Designing a minibinder against a bacterial heme-degrading monooxygenase

The starting design is a 79-residue minibinder that rests its third and fourth helices against the target, a bacterial heme-degrading monooxygenase.

Target sequence: MIVVTNRIPVAEGHEIDFEDRFRERVHLVDQHPGFIRNEVHRPRPMKMDRETGAWSPDPDKQGYYEVKTWWRSFDDFVAWTKSESFREAHRDRPPKEMFAGPNVLEVHEVFTSTDLDV

Starting binder sequence: SNGRTLAEDLLLVLERFQRQHPEHADAIQGFIDAIRAVVADGRKDEEDRVRILRFKAYNYFYNQLPELADALFEVGRNH

Predicted complex (target, then binder):
Amino acid sequence: MIVVTNRIPVAEGHEIDFEDRFRERVHLVDQHPGFIRNEVHRPRPMKMDRETGAWSPDPDKQGYYEVKTWWRSFDDFVAWTKSESFREAHRDRPPKEMFAGPNVLEVHEVFTSTDLDV
Amino acid sequence: SNGRTLAEDLLLVLERFQRQHPEHADAIQGFIDAIRAVVADGRKDEEDRVRILRFKAYNYFYNQLPELADALFEVGRNH
Repeated sequence: MIVVTNRIPVAEGHEIDFEDRFRERVHLVDQHPGFIRNEVHRPRPMKMDRETGAWSPDPDKQGYYEVKTWWRSFDDFVAWTKSESFREAHRDRPPKEMFAGPNVLEVHEVFTSTDLDV
Repeated sequence: SNGRTLAEDLLLVLERFQRQHPEHADAIQGFIDAIRAVVADGRKDEEDRVRILRFKAYNYFYNQLPELADALFEVGRNH
């Protein structure tokens, strides 16, 4: 099982539009063979006081969204990236102004999980 | 198939766009170097490592250089 994480630096003031676009598009991946789960994580940057160990919000750090998609196999993910569903989901590009920089993608193999269905 | 590997076709596309887009040359060179390093390693999982690099480059250029992202998508479809 793998997880594909896309780190998306959404520009300040574009969060609502980004989230609305994603809600409209999630159905283009969830029917593909080998799809398990999709999650979108909002940035929540935090800092720790080294003297007290206390956590608080960090307003000085720029955050990014994480779009995480779990697949039964890497081959299932690759097959999706070649599909018409993938092409349709990516055909209508958001305006460049919605992003503060490039997207950064990572692929991880799930080594262990507390989820019984994984 | 034209007898080229996925890595070879990706390098041709990346090198072409690098010449056309000097503003992206350093980012494109990073992907060129990464693909060449994977091929030089010659590991059993080389093809999967190249496919990951293609998709990383696609996502990087999706909102930075759409024409390159489209070319990278089309190369992957043909392999």

Helix 3 supplies most of the interface, running from the target's Phe74, past Leu105 on a strand, to the loop holding Pro102. Helix 4 lies against the target's Lys82, Phe86, Arg87 and Arg93. All structures and binding outcomes here are computed predictions, with no measurements behind them.

1. In the binder, Phe55 nestles among the target's Phe77, Thr81, Phe86 and Leu105, while Tyr60 rests on the target's Pro102. Which direction does predicted affinity move with Phe55→Met and Tyr60→Phe? Result: Sharply downward, so the start remains the running best. The variant cannot be placed reliably on the target, leaving no new contacts to read. One change removes an aromatic ring and the other a hydroxyl, and this round alone cannot separate their effects.

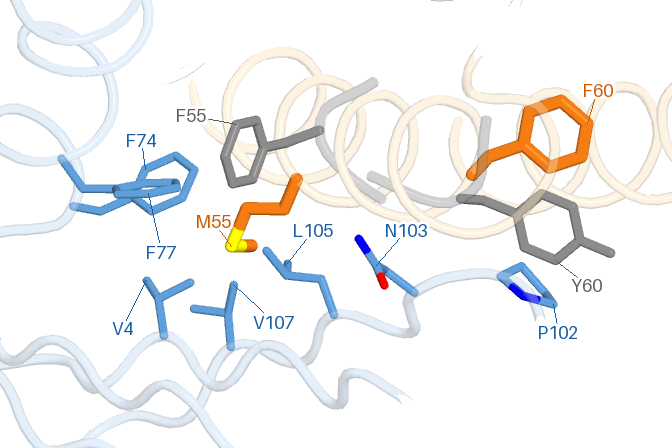
Phe55→Met and Tyr60→Phe are overlaid on the earlier design's pose, with old side chains in gray, new ones in orange and target residues, including Phe77, Pro102 and Leu105, in blue. Throughout, dashed lines are the polar contacts of just the one model drawn; the text goes by what most predictions agree on, which may be fewer bonds.

2. The binder's Gln64, at the end of helix 3, touches the target's Pro102. How is predicted binding affected by Gln64→Ile? Result: Negatively. Isoleucine touches the target's Gly101 as well as Pro102, but elsewhere the binder loses contacts with the target's Phe74 and Val107 and a hydrogen bond to its Leu105. A side chain branched so close to the backbone may shift how the helix sits.

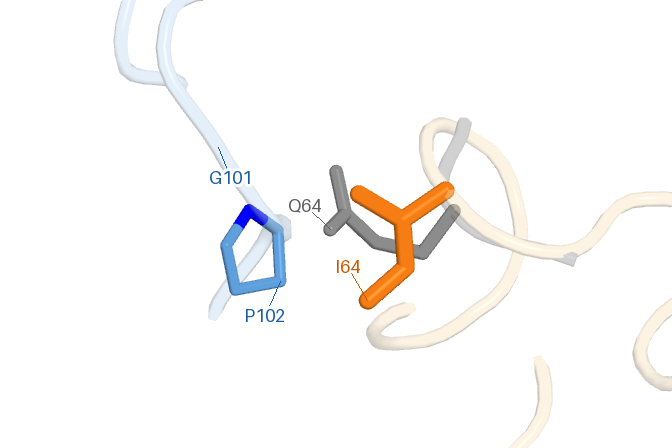
Gln64→Ile is shown beside the target's Gly101 and Pro102.

3. Pro66, in binder helix 4, leans on the target's Arg93. Would the binder be expected to bind better or worse after Pro66→Leu? Result: Worse, apparently. Leucine still meets Arg93, but binder Phe55 parts from target Phe86, and binder Lys56 loses its hydrogen bond to target Leu105. Proline's rigidity may help set the angle between the two binding helices.

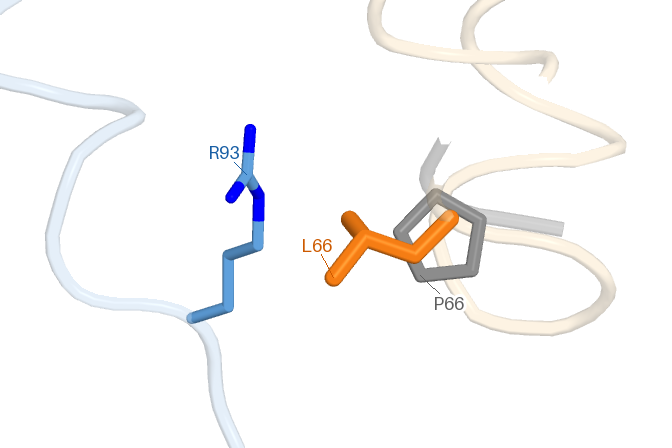
Pro66→Leu is shown with the target's Arg93.

4. The binder's Tyr60 lies against Pro102 in a target loop. Which way does modelled affinity move with Tyr60→Leu? Result: Steeply downward. Leucine keeps that contact, but the binder's Phe55 and Tyr62 lose touch with the target's Phe86 and Pro94, respectively. Tyrosine's flat, electron-rich ring suits proline, and a merely hydrophobic substitute seems insufficient.

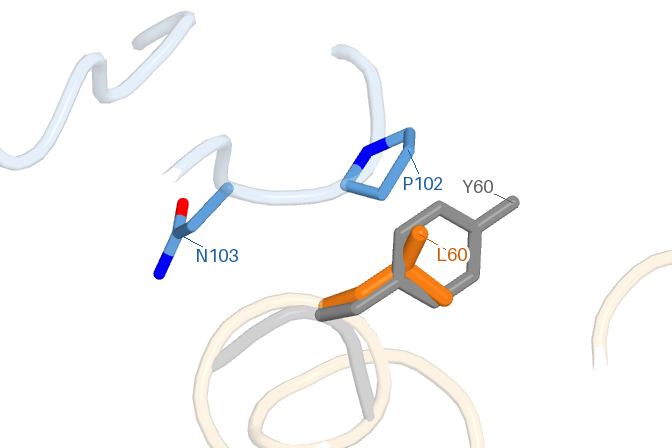
Tyr60→Leu appears beside the target's Pro102 and Asn103.

5. The binder's Lys56 lies along the target's Leu105 and hydrogen-bonds to its backbone. How is computed binding affected by Lys56→Leu? Result: Very negatively. Leucine retains the packing, but its side chain cannot make the bond. Binder Gln64 gains a hold on target Gly101, while binder Asp48 and Arg51 come away from the target's Phe74 and Val78 patch. The lysine probably pins the helix to the target strand.

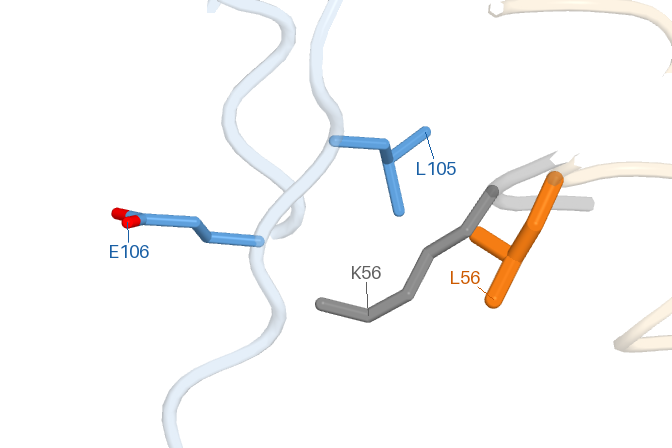
Lys56→Leu appears with the target's Leu105 and Glu106.

6. The binder's Tyr62 sits against the target's His90, Arg93 and Pro94 and hydrogen-bonds to the His90 backbone. Is binding predicted to be better or worse after Tyr62→Trp? Result: Better, and this becomes the running best. Tryptophan keeps those interactions, reaches the target's Phe99 and adds a hydrogen bond from its own backbone to Arg93. The larger ring likely fills this hollow more fully while still offering a hydrogen-bond donor.

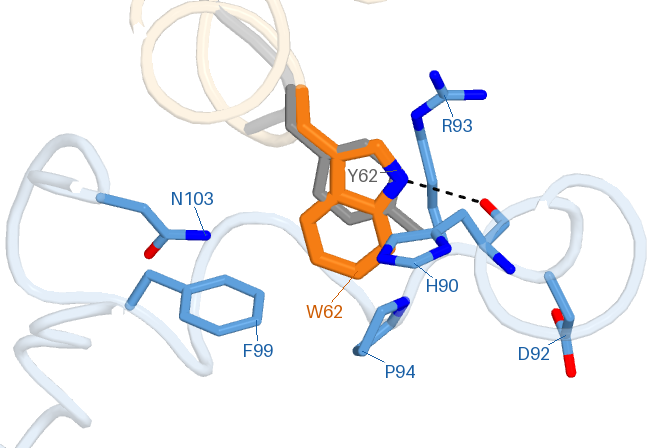
Tyr62→Trp is shown among the target's His90, Arg93, Pro94 and Phe99.

7. Asp41, in binder helix 2, has no lasting contact with the target, while binder Phe55 meets the target's Phe77, Thr81, Phe86 and Leu105. Where does predicted affinity go with Asp41→Ala and Phe55→Met? Result: Upward, and both changes join Trp62 in the running best. Ala41 stays off the interface, Met55 keeps all those partners except Leu105, and binder Arg54 gains a hydrogen bond to the Thr81 backbone. Flexible methionine may settle more easily into this hydrophobic patch, and alanine may steady its helix, but neither can be credited alone. The outcome casts suspicion on Tyr60→Phe in round 1, although the surrounding sequence differs.

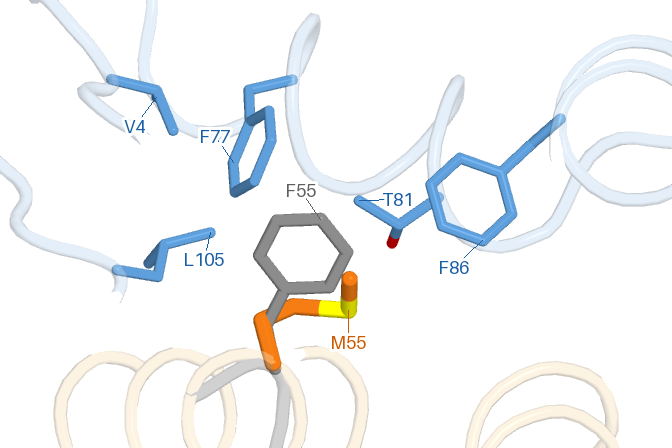
Phe55→Met is shown with the target's Phe77, Thr81, Phe86 and Leu105.

8. The binder's Tyr58 covers the target's Phe86 and His90, and binder Glu74 forms a salt bridge with target Arg87. How is modelled binding affected by Tyr58→Ser and Glu74→Gln? Result: Very negatively. No dependable bound arrangement emerges. Losing the aromatic surface, the negative charge or both could be responsible.

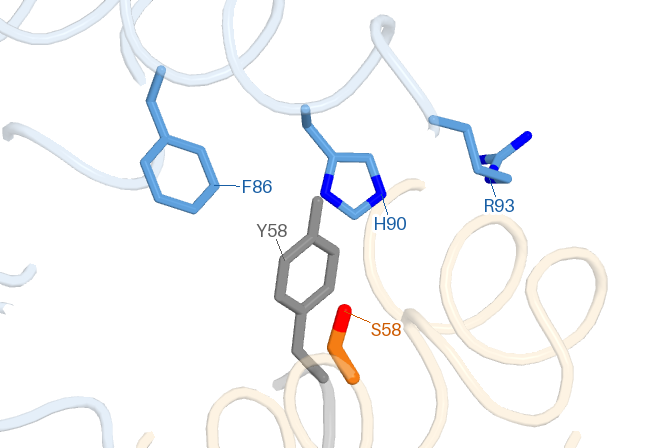
Tyr58→Ser appears near the target's Phe86, His90 and Arg93.

9. The binder's Gln64 still rests on the target's Pro102. Should we expect better or worse binding after Gln64→Trp? Result: Neither; it is predicted to be similar, so glutamine stays. Tryptophan spans the target's Gly101 and Pro102. Binder Asn63 trades its hydrogen bond to the Gly101 backbone for one to that of target Pro94, and also touches target Lys96. The gains and the loss may cancel.

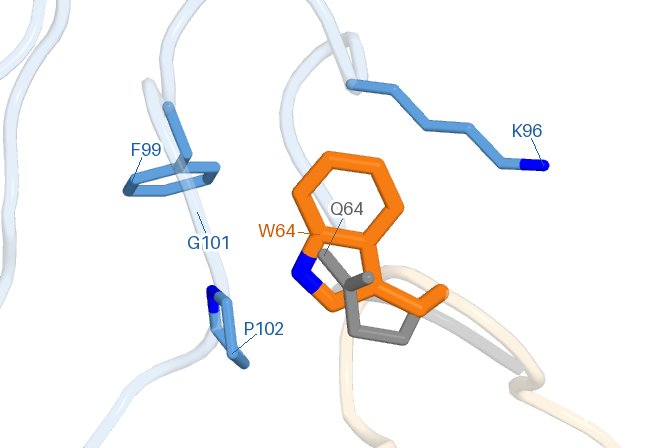
Gln64→Trp is shown with the target's Lys96, Phe99, Gly101 and Pro102.

10. Phe73, in binder helix 4, presses against the target's Lys82, Phe86 and Arg87. Which direction does computed affinity move with Phe73→Ser? Result: Downward. Serine makes no persistent contact, and the binder's Arg54, Tyr58 and Glu74 each lose an interaction, although binder Lys56 gains a salt bridge with target Glu106. The large ring probably supports this whole side of the interface.

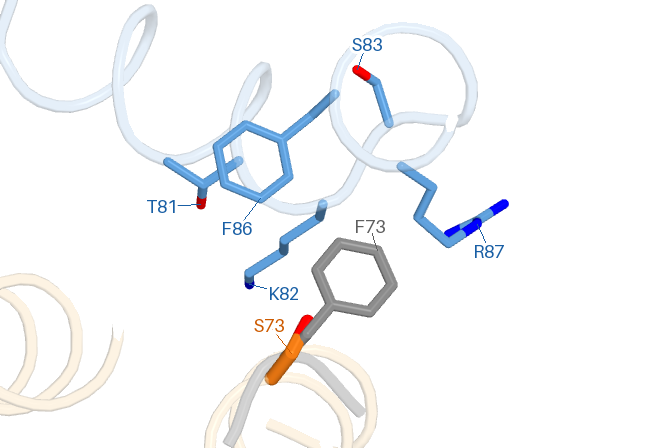
Phe73→Ser appears beside the target's Lys82, Phe86 and Arg87.

11. The binder's Tyr60 has the target's Pro102 as its partner. What does Tyr60→Arg do to predicted binding? Result: It weakens it. Arginine also lies on Pro102 and nothing else is lost, so the contacts do not explain the drop. Together with round 4, it suggests a preference for tyrosine itself.

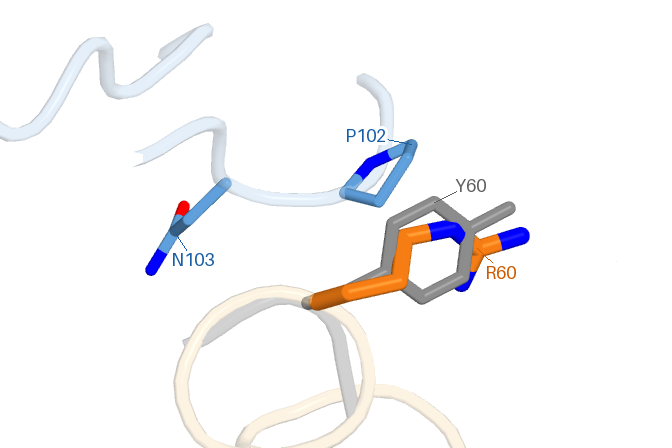
Tyr60→Arg is shown next to the target's Pro102 and Asn103.

12. The binder's Lys56 holds the target's Leu105 through packing and a hydrogen bond to its backbone. Would the modelled binder bind better or worse after Lys56→His? Result: Worse, it seems. Histidine touches Leu105 without making the bond, and the binder's Arg51 and Ile52 lose the target's Phe74 and Val107, respectively. Histidine can donate a hydrogen bond but probably lacks the reach, leaving it with the same shortcoming as leucine.

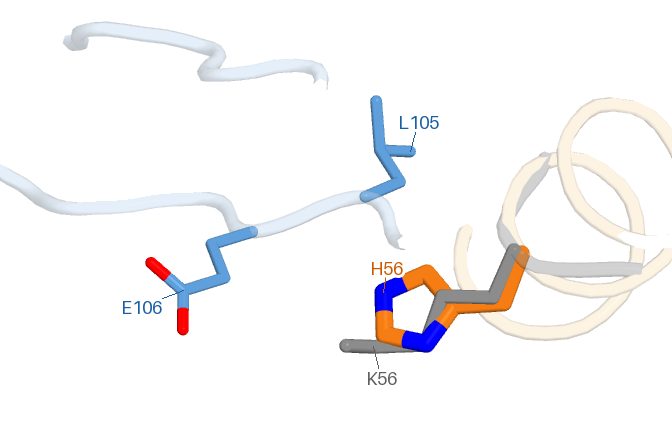
Lys56→His is shown alongside the target's Leu105 and Glu106.

13. The binder's Asn63 touches the target's Phe99 and hydrogen-bonds to the target's Asn103 and Gly101 backbone. Which way does predicted affinity move with Asn63→Tyr? Result: Nowhere much, and asparagine stays. Tyrosine keeps the Phe99 and Gly101 interactions and adds target Lys96, but the Asn103 bond disappears and binder Trp62 loses Phe99. The extra bulk seems to exchange one set of contacts for another of similar worth.

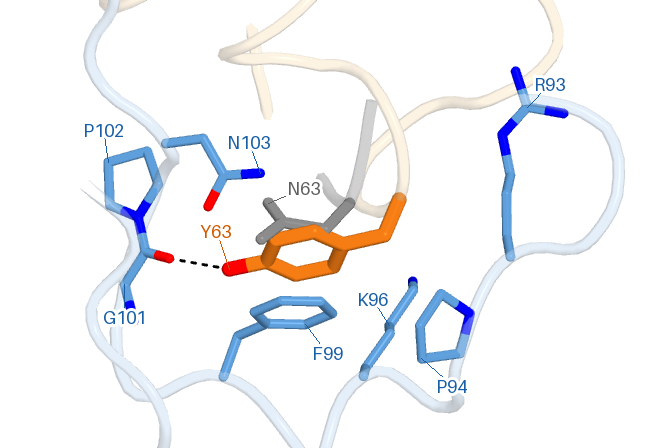
Asn63→Tyr appears among the target's Lys96, Phe99, Gly101 and Asn103.

14. The binder's Phe73 meets the target's Lys82, Phe86 and Arg87, and binder Glu74 pairs with that arginine. How is expected binding affected by Phe73→Leu and Glu74→Asp? Result: Negatively. Aspartate preserves the salt bridge, while leucine keeps Phe86 and Arg87 but misses Lys82. Binder Arg77 gains contact with Arg87, but binder Arg54 loses its bond to the target's Thr81 backbone and binder Trp62 its packing against target His90. Smaller side chains may fit less snugly, consistent with round 10, though either change could be the cause.

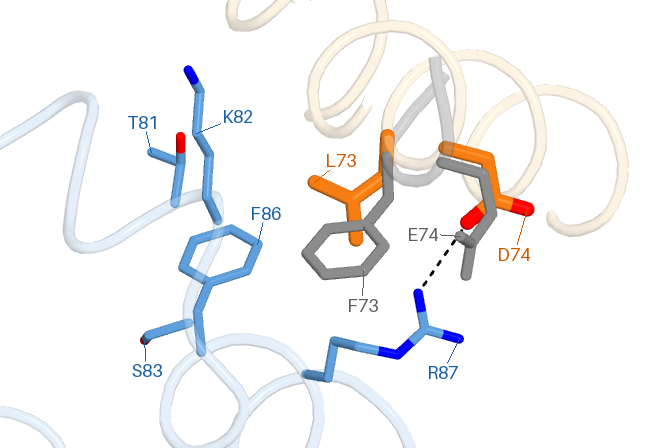
Phe73→Leu and Glu74→Asp are shown with the target's Lys82, Phe86 and Arg87.

15. The binder's Arg77 forms a salt bridge with target Glu84 but also sits near the positively charged target Arg87. Would predicted binding be better or worse after Arg77→Phe? Result: Neither; it should be similar, and arginine is retained. The new ring rests on the target's Lys82. Added packing and relief from repulsion plausibly offset the lost salt bridge.

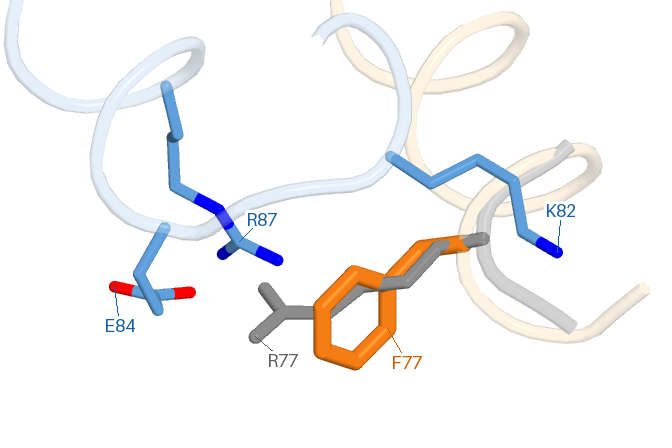
Arg77→Phe appears with the target's Lys82, Glu84 and Arg87.

16. The binder's Arg54 hydrogen-bonds to the backbone and side chain of target Thr81, while binder Asn59 bonds to target Asn6 and touches target Leu105. Which direction does modelled affinity move with Arg54→His and Asn59→Ser? Result: Upward, and both changes enter the running best. His54 has no sustained target contact, and Ser59 keeps only Leu105. With hydrogen bonds lost, the contacts do not account for the gain. Smaller residues might ease crowding, but neither change is tested alone.

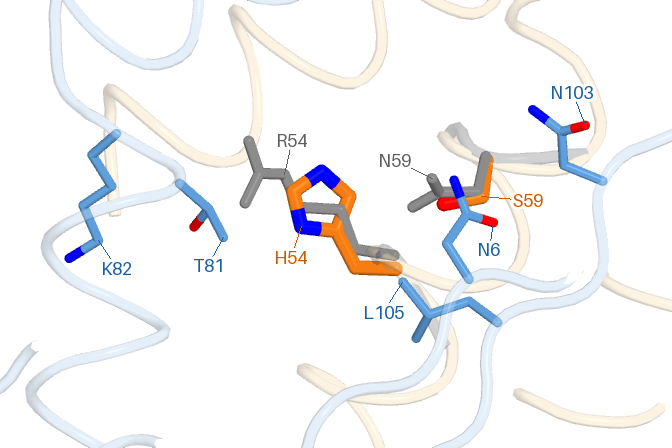
Arg54→His and Asn59→Ser are shown with the target's Asn6, Thr81 and Leu105.

17. The binder's Ile52 fits against the target's Phe74 and Val107, and binder Gln64 against target Pro102. How is computed binding affected by Ile52→Trp and Gln64→Tyr? Result: Very negatively. Trp52 additionally reaches the target's Val4, Phe77, Leu105 and Glu106, and Tyr64 adds target Gly101. However, binder Lys56 loses Leu105 entirely, and binder Asn63 loses its bond to Gly101. Since position 64 tolerates a large ring in round 9, the likelier cause is Trp52 crowding out the lysine, though this round does not isolate it.

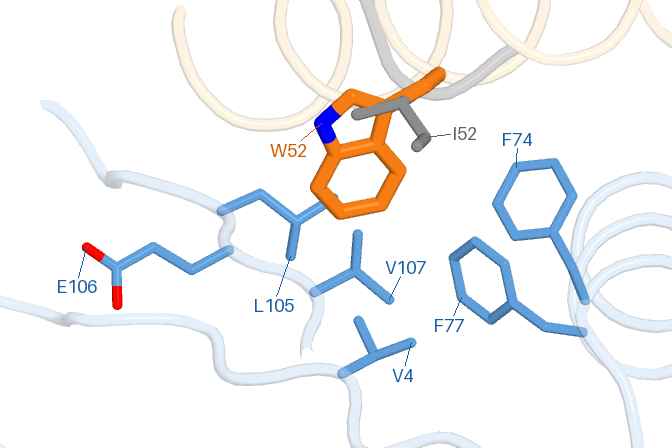
Ile52→Trp is shown among the target's Val4, Phe74, Phe77, Leu105 and Val107.

18. The binder's Gln64 reaches the target's Pro102. Is the binder expected to bind better or worse after Gln64→Asn? Result: Neither; the prediction is about the same, so glutamine remains. The shorter asparagine only grazes the target's Lys96 and Pro102, suggesting that close packing here contributes little.

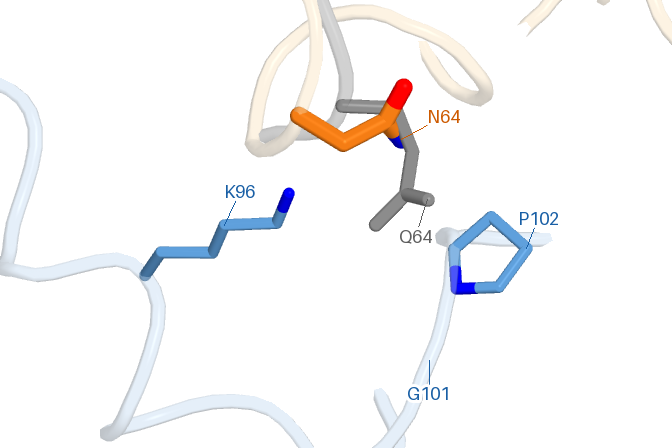
Gln64→Asn appears near the target's Lys96, Gly101 and Pro102.

The best design overall comes from round 16. It carries Asp41→Ala, Arg54→His, Phe55→Met, Asn59→Ser and Tyr62→Trp, has a confidently modelled interface and is predicted to bind far better than the start.

Final binder sequence: SNGRTLAEDLLLVLERFQRQHPEHADAIQGFIDAIRAVVAAGRKDEEDRVRILHMKAYSYFWNQLPELADALFEVGRNH

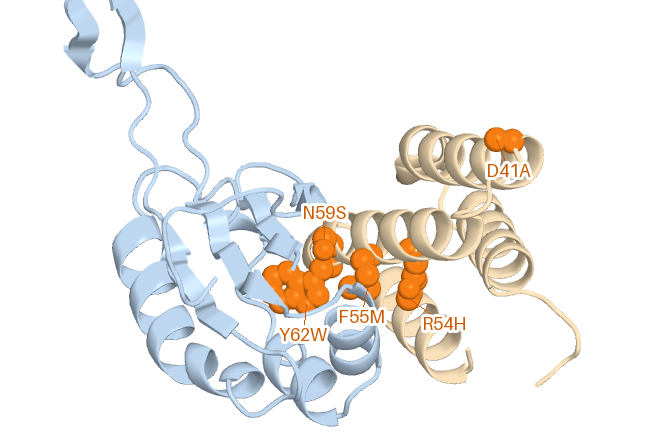
The whole final complex is shown with the target in pale blue, the binder in pale orange and the side chains that differ from the start as orange spheres.

On binder helix 3, the predictions favor tryptophan at 62 for the target's His90, Arg93, Pro94 and Phe99, tyrosine at 60 against target Pro102, and lysine at 56 to reach the target's Leu105 backbone. Paired changes give less direct support for medium-sized hydrophobic residues at 52 and 55, an aromatic ring at 58, and histidine at 54 together with serine at 59. On binder helix 4, the predictions favor proline at 66, phenylalanine at 73 over target Phe86 and, more tentatively, glutamate at 74 facing target Arg87.

Binder positions 63, 64 and 77 are more forgiving, apart from isoleucine at 64. The predictions argue against shrinking the rings at 58 and 73, replacing Tyr60, or adding bulk that displaces Lys56, even when that bulk touches more of the target.